Substitutions in a minibinder against a Pseudoteredinibacter TPR protein

The target was a tetratricopeptide repeat (TPR) protein from Pseudoteredinibacter.

Target sequence: MSLDSNIAHQIEELCDRGYQLYDEQSYEAALRVFYQAWLKLPKPQAQYQQAAWVLTAIGDSYYKLSNYSQSIEALNSALHCPGGQLAFIHTRLAQAYYESGDKNSSAEHFQKAEEMDPKQTQKLAPKYRLFIKNNRLKR

Starting binder sequence: SEEDEEREEAIEELREIKAPIRKRAWDAFIYPGGGGITAEEVDEYFLIIEDISDLVEEIEAMID

Co-folded model of the target and the binder:
């Protein structure tokens, strides 16, 4: 279902503002702005491509705040929205699962990210690259 | 220091570069069907943004 163009532009502007704050490392402030964007979506929100974008931004903000449980929840929700099946989202999920201690889910999502886009893991921090290598060897 | 001032200028420039790349990613994500933009291309924009973010963090770590 298409979204009203005025609402779509409001969400885009809010996301732009949220990412300005995010880039300044003001992650809590960014998160509040991204939730304002979420509240602009008509219910049920998950039918819109904008929902996947906003949920990814929320998940990224929680990840930067080390709130990995909320990051995982938002990113998993984004995967089930239209357009949300992105290798990037699997990569961020894998990182959040790794940091939260769920190494099995981490490995599963890193593998999915690599299957979708082999470039996803090539420049990750060494801890993730070593983890991925060691889990491939176990298989 | 003069080196730290150059580093702060580089950080600001790098942050400014991310905005137009995010705009391209948004347009590709929300308005697909224009000009052959794909999920792979959206993923590539996200990778570029992450590379820039990583570089900013490395430079920030060098500032006193």
């Amino acid at each position: 279902m298409s979204l009203d163009s005025n609402i779509a532009h409001q969400i885009e502007e809010l996301c732009d503002r949220g990412y300005q704050l995010y880039d300044e490392q003001s992650y809590e402030a960014a998160l509040r702005v991204f939730y304002q964007a979420w509240l602009k979506l008509p219910k049920p929100q998950a039918q819109y491509q904008q929902a996947a974008w906003v949920l990814t931004a929320i998940g990224d903000s929680y990840y930067k705040l080390s709130n990995y449980s909320q990051s995982i929840e938002a990113l998993n929700s984004a995967l089930h929205c239209p357009g949300g099946q992105l290798a990037f989202i699997h990569t961020r999920l894998a990182q959040a699962y790794y940091e939260s201690g769920d190494k099995n889910s981490s490995a599963e999502h890193f593998q999915k990210a690599e299957e979708m886009d082999p470039k996803q893991t090539q420049k990750l921090a060494p801890k993730y690259r070593l983890f991925i290598k060691n889990n491939r060897l176990k298989r | 220091s003069e080196e730290d001032e150059e580093r702060e200028e580089a950080i600001e420039e790098l942050r400014e570069i991310k905005a137009p790349i995010r705009k391209r990613a948004w347009d590709a994500f929300i308005y697909p069907g224009g000009g052959g933009i794909t999920a792979e291309e959206v993923d590539e924009y996200f990778l570029i943004i992450e590379d820039i973010s990583d570089l900013v963090e490395e430079i920030e770590a060098m500032i006193d």

All structures and outcomes described here were computational predictions, not experimental measurements.

1. F29Y+F46W lowered predicted affinity relative to the starting design, which remained the template. Binder Tyr29 added hydrogen bonds to the backbone of target Pro82 and Gly83 but lacked the phenylalanine's contact with Ala52. Binder Trp46 still lay against target Trp53 and Phe88, while exchanging Leu86 for Tyr19. The altered packing may have outweighed the new hydrogen bonds, although neither substitution could be singled out.

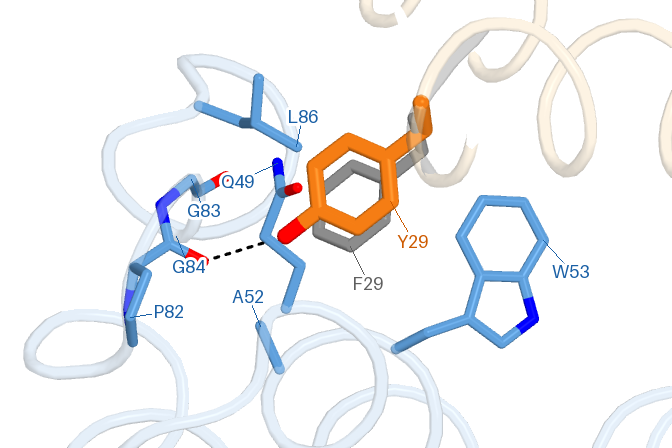
F29Y, with the old side chain in gray, the new one in orange and target residues, including Gln49, Trp53, Gly83 and Leu86, in blue. These views use one predicted model apiece and draw its polar contacts as dashes; the discussion ignores those that don't recur across predictions.

2. W26N+D43M was predicted to be strongly deleterious. In the template, binder Trp26 packed against target Ile11, Glu12, Gln50 and Trp53 and hydrogen-bonded to Glu12, while binder Asp43 bonded to the backbone of target Ala87 and Phe88. The mutant could not be placed reliably on the target. Asparagine lacks the broad surface of an indole and methionine is a poor hydrogen-bond acceptor, so either change could have been responsible.

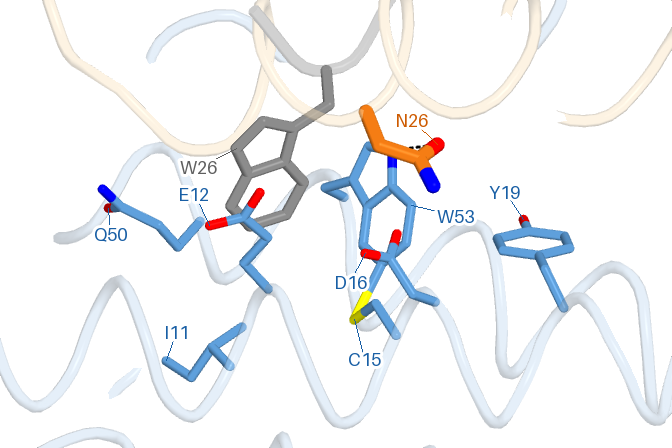
W26N, shown with target Ile11, Glu12, Gln50 and Trp53.

3. With R15H+R22G, predicted affinity fell sharply. Both binder arginines had engaged target Asp23: Arg15 through packing and a hydrogen bond to its backbone, and Arg22 through a salt bridge. Arg22 had also rested on target Tyr19. No dependable binding mode emerged, plausibly because positive charge was withdrawn from around the aspartate or because glycine destabilized the binder's first helix.

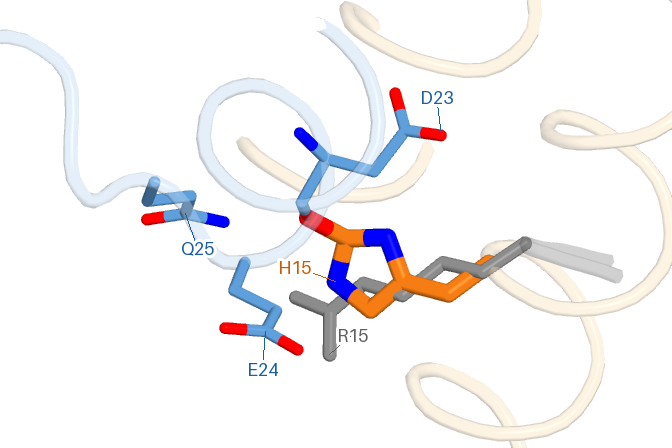
R15H beside target Asp23, Glu24 and Gln25.

4. V42H+E50N made the modelled interaction much weaker. On the binder's second helix, Val42 had contacted target Leu86, and Glu50 had lain against target Phe88 while pairing with Arg92. The mutant's position on the target was uncertain. A polar ring beside the leucine and the loss of a salt bridge were both possible causes.

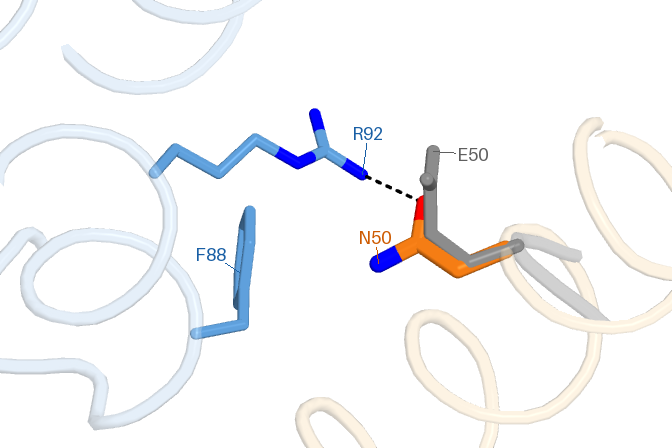
E50N with target Phe88 and Arg92.

5. A25I raised predicted affinity substantially, and this mutant became the template. Like the alanine before it, Ile25 on the binder's first helix contacted target Trp53. Its neighbours rearranged: binder Arg22 and Ile30 gained contact with Trp53, Ile30 formed a backbone hydrogen bond to target Gln50, and binder Phe29 ceased to pack against target Gln49, Ala52 and Trp53. The larger aliphatic side chain probably covered the indole more fully than a methyl group could.

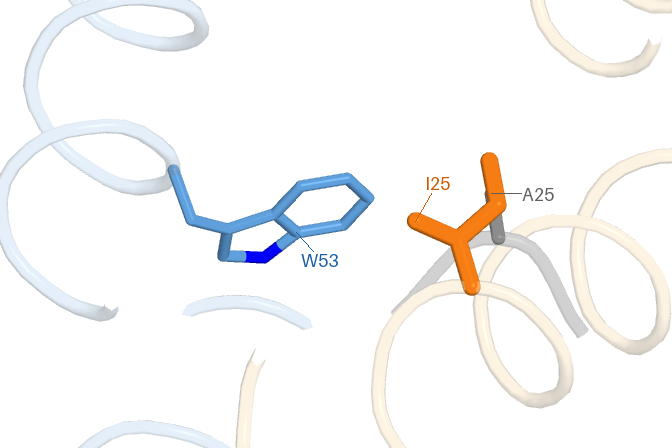
A25I next to target Trp53.

6. F29Y alone was predicted to be neutral on the new template and was not retained. Binder Tyr29 preserved the phenylalanine's backbone hydrogen bond to target Gln49 and its packing with Gly83 and Leu86, and added a hydrogen bond to the Gly83 backbone. That bond may only have repaid the cost of removing water from the hydroxyl.

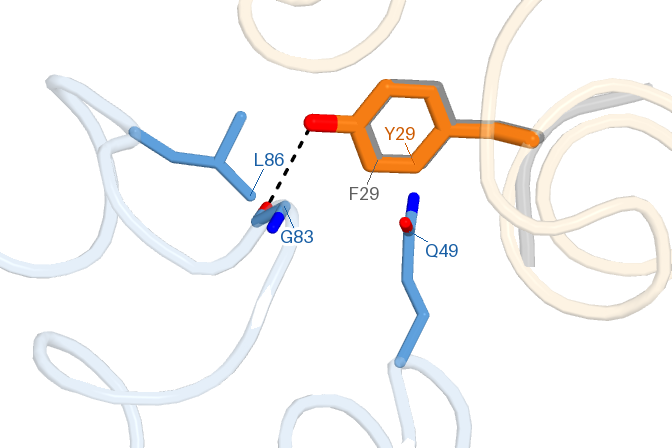
F29Y with target Gln49, Gly83 and Leu86.

7. P20A+F29Y strengthened the modelled interaction, and both substitutions were carried forward. Binder Tyr29 made the same contacts as in mutant 6, and neither proline nor alanine at binder position 20 touched the target consistently. Elsewhere, binder Arg15 gained contact with target Glu24, while binder Lys18 lost its packing with target Asp23 but kept the salt bridge. Comparison with mutant 6 pointed to P20A, acting alone or together with the tyrosine. The contacts offered no clear explanation, but removing a proline may have regularized the first helix.

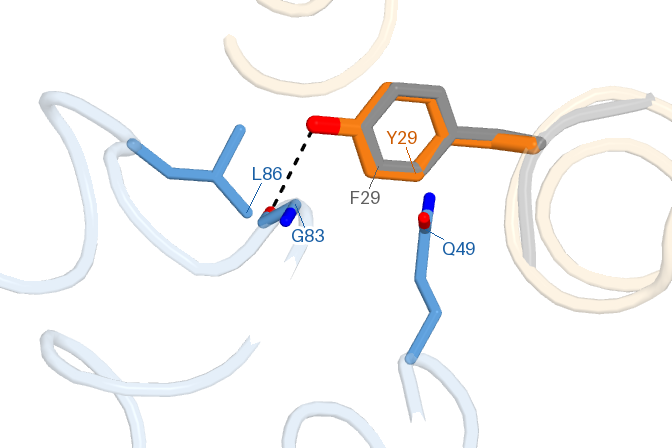
F29Y in the double mutant, with target Gln49, Gly83 and Leu86.

8. D27N+E60D left predicted affinity essentially unchanged, and the template was kept. Binder Asn27 removed a negative charge near target Glu12 and only grazed that residue, while binder Lys23 gained a salt bridge to target Asp16. Shortening binder Glu60 to aspartate eliminated its hydrogen bond to target Gln25. These effects may have cancelled, or each may have been small.

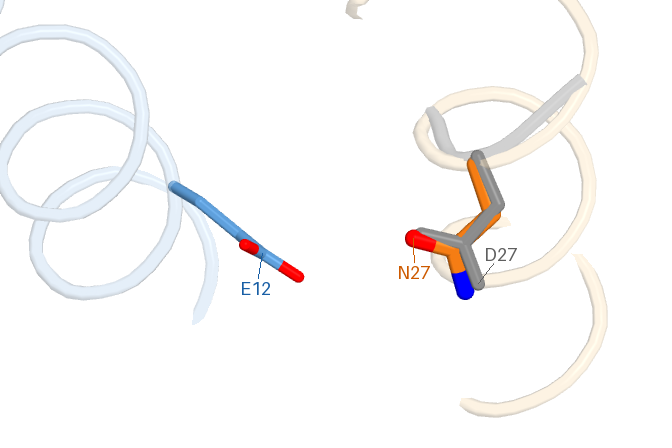
D27N near target Glu12.

9. K23N was expected neither to help nor to hurt, and was not adopted. Binder Lys23 had formed a salt bridge with target Glu12, whereas asparagine made only marginal contact with Glu12 and Asp16. The ion pair therefore appeared dispensable, as is common where water competes for the charges.

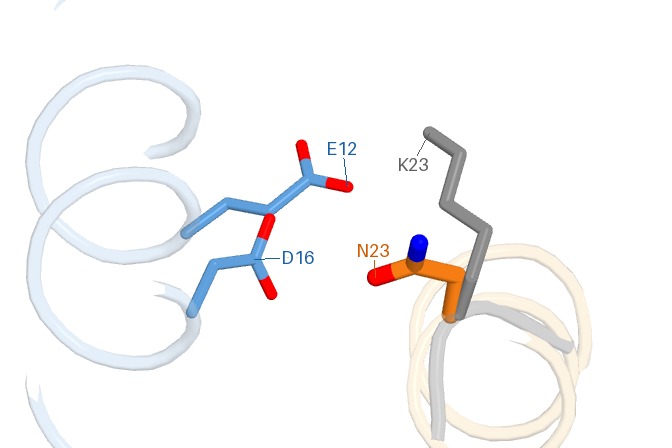
K23N with target Glu12 and Asp16.

10. For D43N+L47V, the modelled interaction was about as strong as that of the template, which stayed in place. Binder Asn43 maintained the hydrogen bonds to the backbone of target Ala87 and Phe88, removed the like-charge approach to Asp117 and gained a backbone hydrogen bond to Gln120, but lost contact with Leu86. Binder Val47 scarcely reached target Lys119 and Gln120, against which the leucine had packed. An amide thus seemed able to stand in for the carboxylate at position 43.

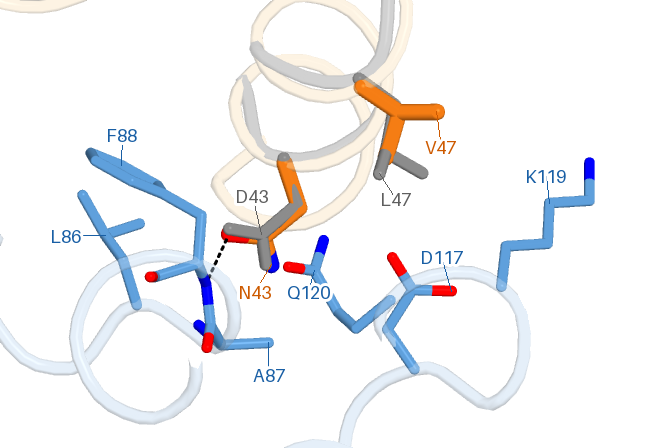
D43N+L47V with target Leu86, Ala87, Phe88, Asp117, Lys119 and Gln120.

11. K18H+D43Y was expected to hurt considerably and was set aside. The substitutions replaced binder Lys18, a salt-bridge partner of target Asp23, and put a bulky ring where binder Asp43 had met the target backbone at Ala87 and Phe88. No reliable complex was obtained. Crowding at that backbone was a plausible cause, but a contribution from the lost lysine could not be excluded.

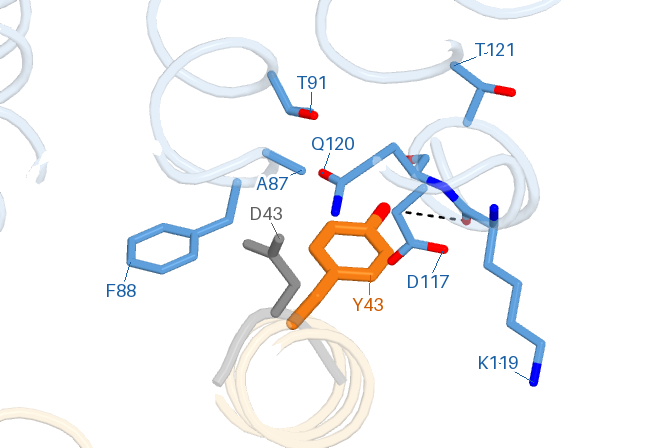
D43Y among target residues including Ala87, Phe88, Thr91 and Asp117.

12. Predicted affinity dropped steeply with D43V, leaving the template unchanged. Binder Val43 packed against target Leu86, Ala87 and Asp117 but could not hydrogen-bond to the Ala87 and Phe88 backbone. Binder Val42 also lost contact with target Leu86, as did binder Leu47 with target Gln120. Since uncharged asparagine had been tolerated in mutant 10, the requirement at position 43 was probably hydrogen bonding rather than charge.

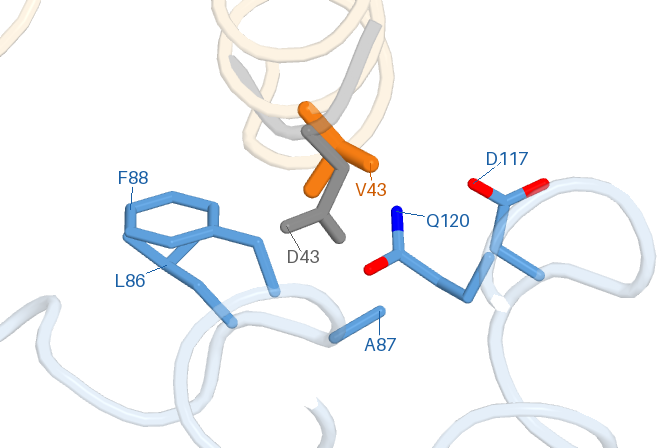
D43V with target Leu86, Ala87, Phe88, Asp117 and Gln120.

13. K23I+E44K was predicted to be neutral and was not taken forward. Binder Ile23 gave up the salt bridge to target Glu12 and merely brushed Glu12 and Asp16. Binder Glu44 had paired with target Lys119 while lying close to the like-charged Asp117, whereas Lys44 made no persistent contact. Binder Asp43 was also no longer close to Asp117. Reduced repulsion may have offset the lost ion pairs, or those pairs may have contributed little.

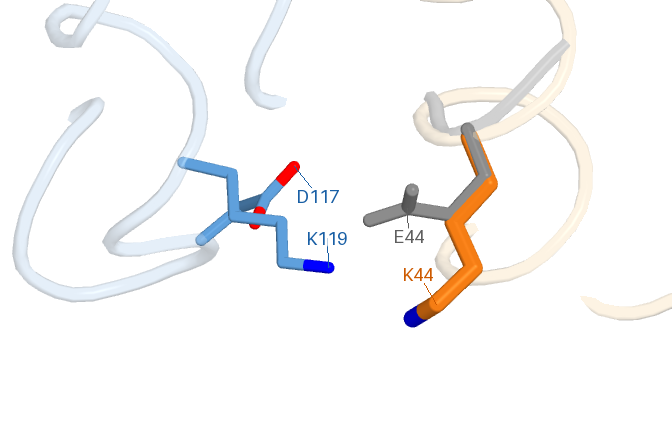
E44K with target Asp117 and Lys119.

14. The modelled interaction became far weaker with Y29A+E50Q, which was discarded. In the template, binder Tyr29 engaged target Gln49, Gly83 and Leu86, and binder Glu50 paired with target Arg92. The mutant docked differently, with its Ala29 against target Tyr35 and forming a backbone hydrogen bond to Trp38, and its Gln50 without a stable partner. Loss of the ring, the salt bridge or both presumably undermined the original arrangement.

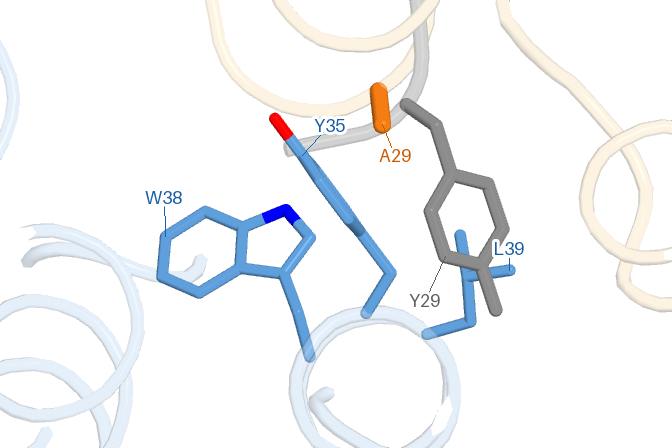
Y29A with target Tyr35, Trp38 and Leu39, the template binder being superimposed on the mutant's pose.

15. R22F was predicted to be highly deleterious, so the arginine was kept. Binder Arg22 had combined packing against target Tyr19 and Trp53 with a salt bridge to Asp23, and the phenylalanine mutant could not be positioned with confidence. Together with mutant 3, this suggested that the site favored a long, flexible, positively charged side chain, and that hydrophobic bulk alone was insufficient.

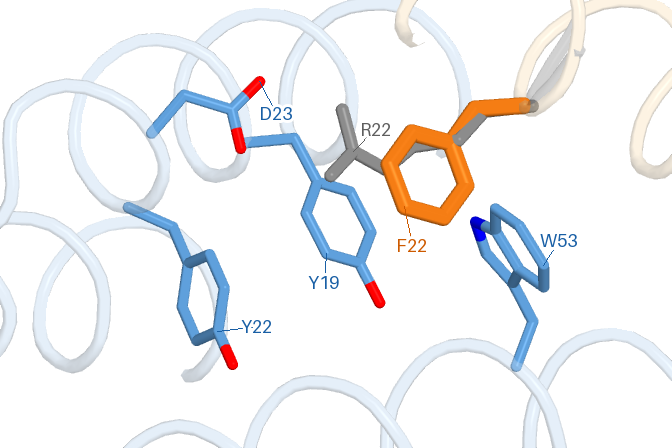
R22F superimposed on the template's pose, with target Tyr19, Tyr22, Asp23 and Trp53.

16. L47E had no appreciable effect on predicted affinity and was not retained. Binder Leu47 had packed against target Lys119 and Gln120, while the glutamate made only glancing contact with Lys119 and Lys123, despite their complementary charge. Binder Glu44 lost both its salt bridge to target Lys119 and its proximity to Asp117. As in mutant 10, the leucine's packing appeared to matter little.

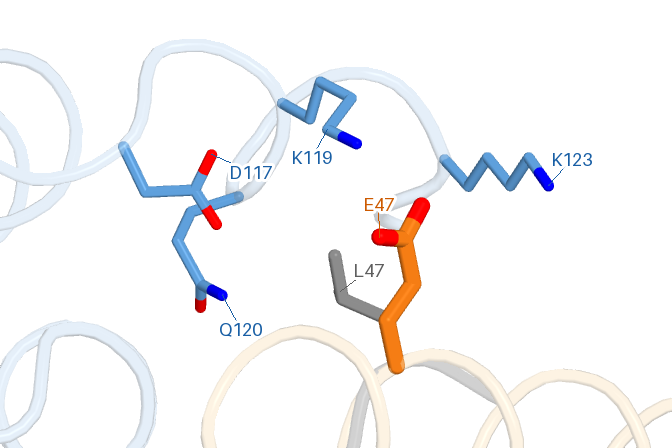
L47E with target Asp117, Lys119, Gln120 and Lys123.

17. With A39T+L47F, the modelled interaction held about level, and the template stood. Binder Thr39 packed against target Leu86, which the alanine had hardly reached. Binder Phe47 kept the contact with target Gln120 and exchanged Lys119 for Ala87, Phe88 and Thr91. Binder Phe46 and Glu50 gained contact with target Leu86 and Phe88, respectively, although binder Tyr29 lost Leu86. Broader packing along the second helix thus brought no net predicted benefit.

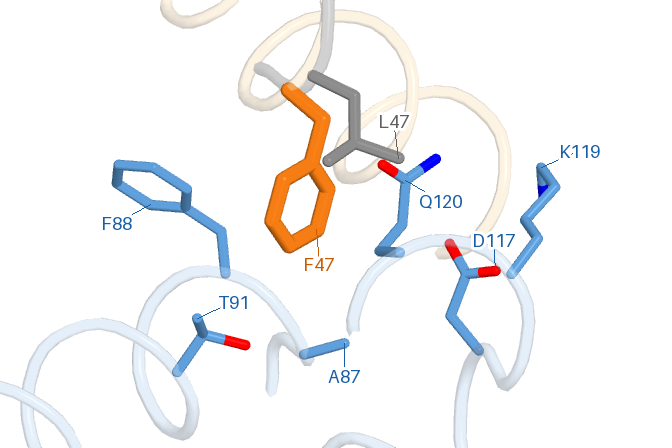
L47F among target residues including Ala87, Phe88, Thr91 and Gln120.

18. D27N on its own was predicted to be neutral and was not incorporated. As in mutant 8, binder Asn27 removed the like charge near target Glu12, and binder Lys23 gained a salt bridge to target Asp16. The similar outcomes suggested that neither this repulsion nor the hydrogen bond from binder Glu60 to target Gln25 carried much weight.

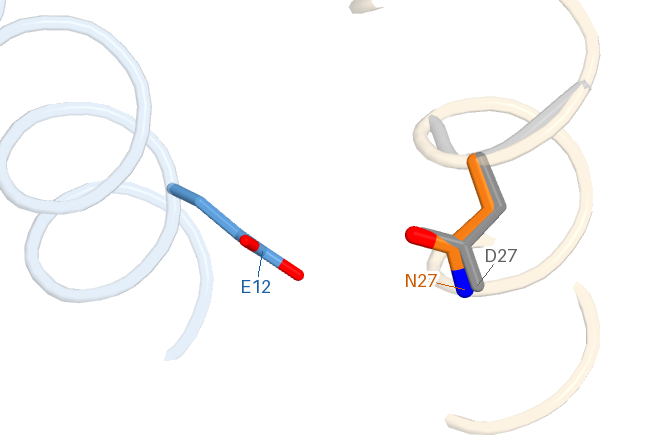
The single substitution D27N, with target Glu12.

The best design overall was mutant 7, which carried P20A+A25I+F29Y relative to the starting binder. Its interface was modelled with confidence, and its predicted affinity was much higher than at the start.

Final binder sequence: SEEDEEREEAIEELREIKAAIRKRIWDAYIYPGGGGITAEEVDEYFLIIEDISDLVEEIEAMID

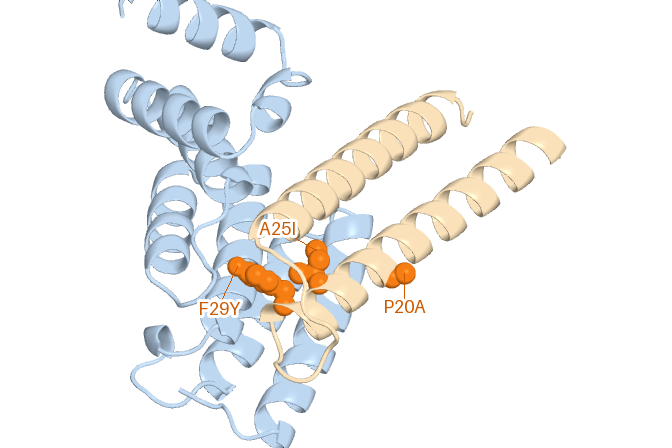
The final complex, with the target in pale blue, the binder in pale orange and the side chains changed by P20A+A25I+F29Y as orange spheres.

Taken together, the predictions favored a binder that surrounded target Trp53 with hydrophobic side chains. Isoleucine at binder position 25 gave the clearest gain, alongside binder Trp26, Ile30 and Phe46, whose individual contributions were not isolated. Two polar anchors were supported by single substitutions. Binder position 22 favored arginine, which could lie along target Tyr19 and Trp53 while pairing with Asp23. Binder position 43 favored a compact hydrogen-bond acceptor, aspartate or apparently asparagine, facing the backbone of target Ala87 and Phe88. Alanine was preferred to proline at binder position 20, at least in the presence of Tyr29.

Double mutants gave less direct support for keeping an aromatic ring at binder position 29, basic residues at 15 and 18 near target Asp23, and glutamate at 50 opposite target Arg92. Binder positions 23, 27, 39, 44, 47 and 60 tolerated the substitutions tried without predicted gain. The changes to avoid, according to the predictions, were replacing binder Arg22 with an uncharged residue, placing a nonpolar or bulky side chain at position 43 and, less certainly, removing the rings at 26 and 29 or the charge at 50.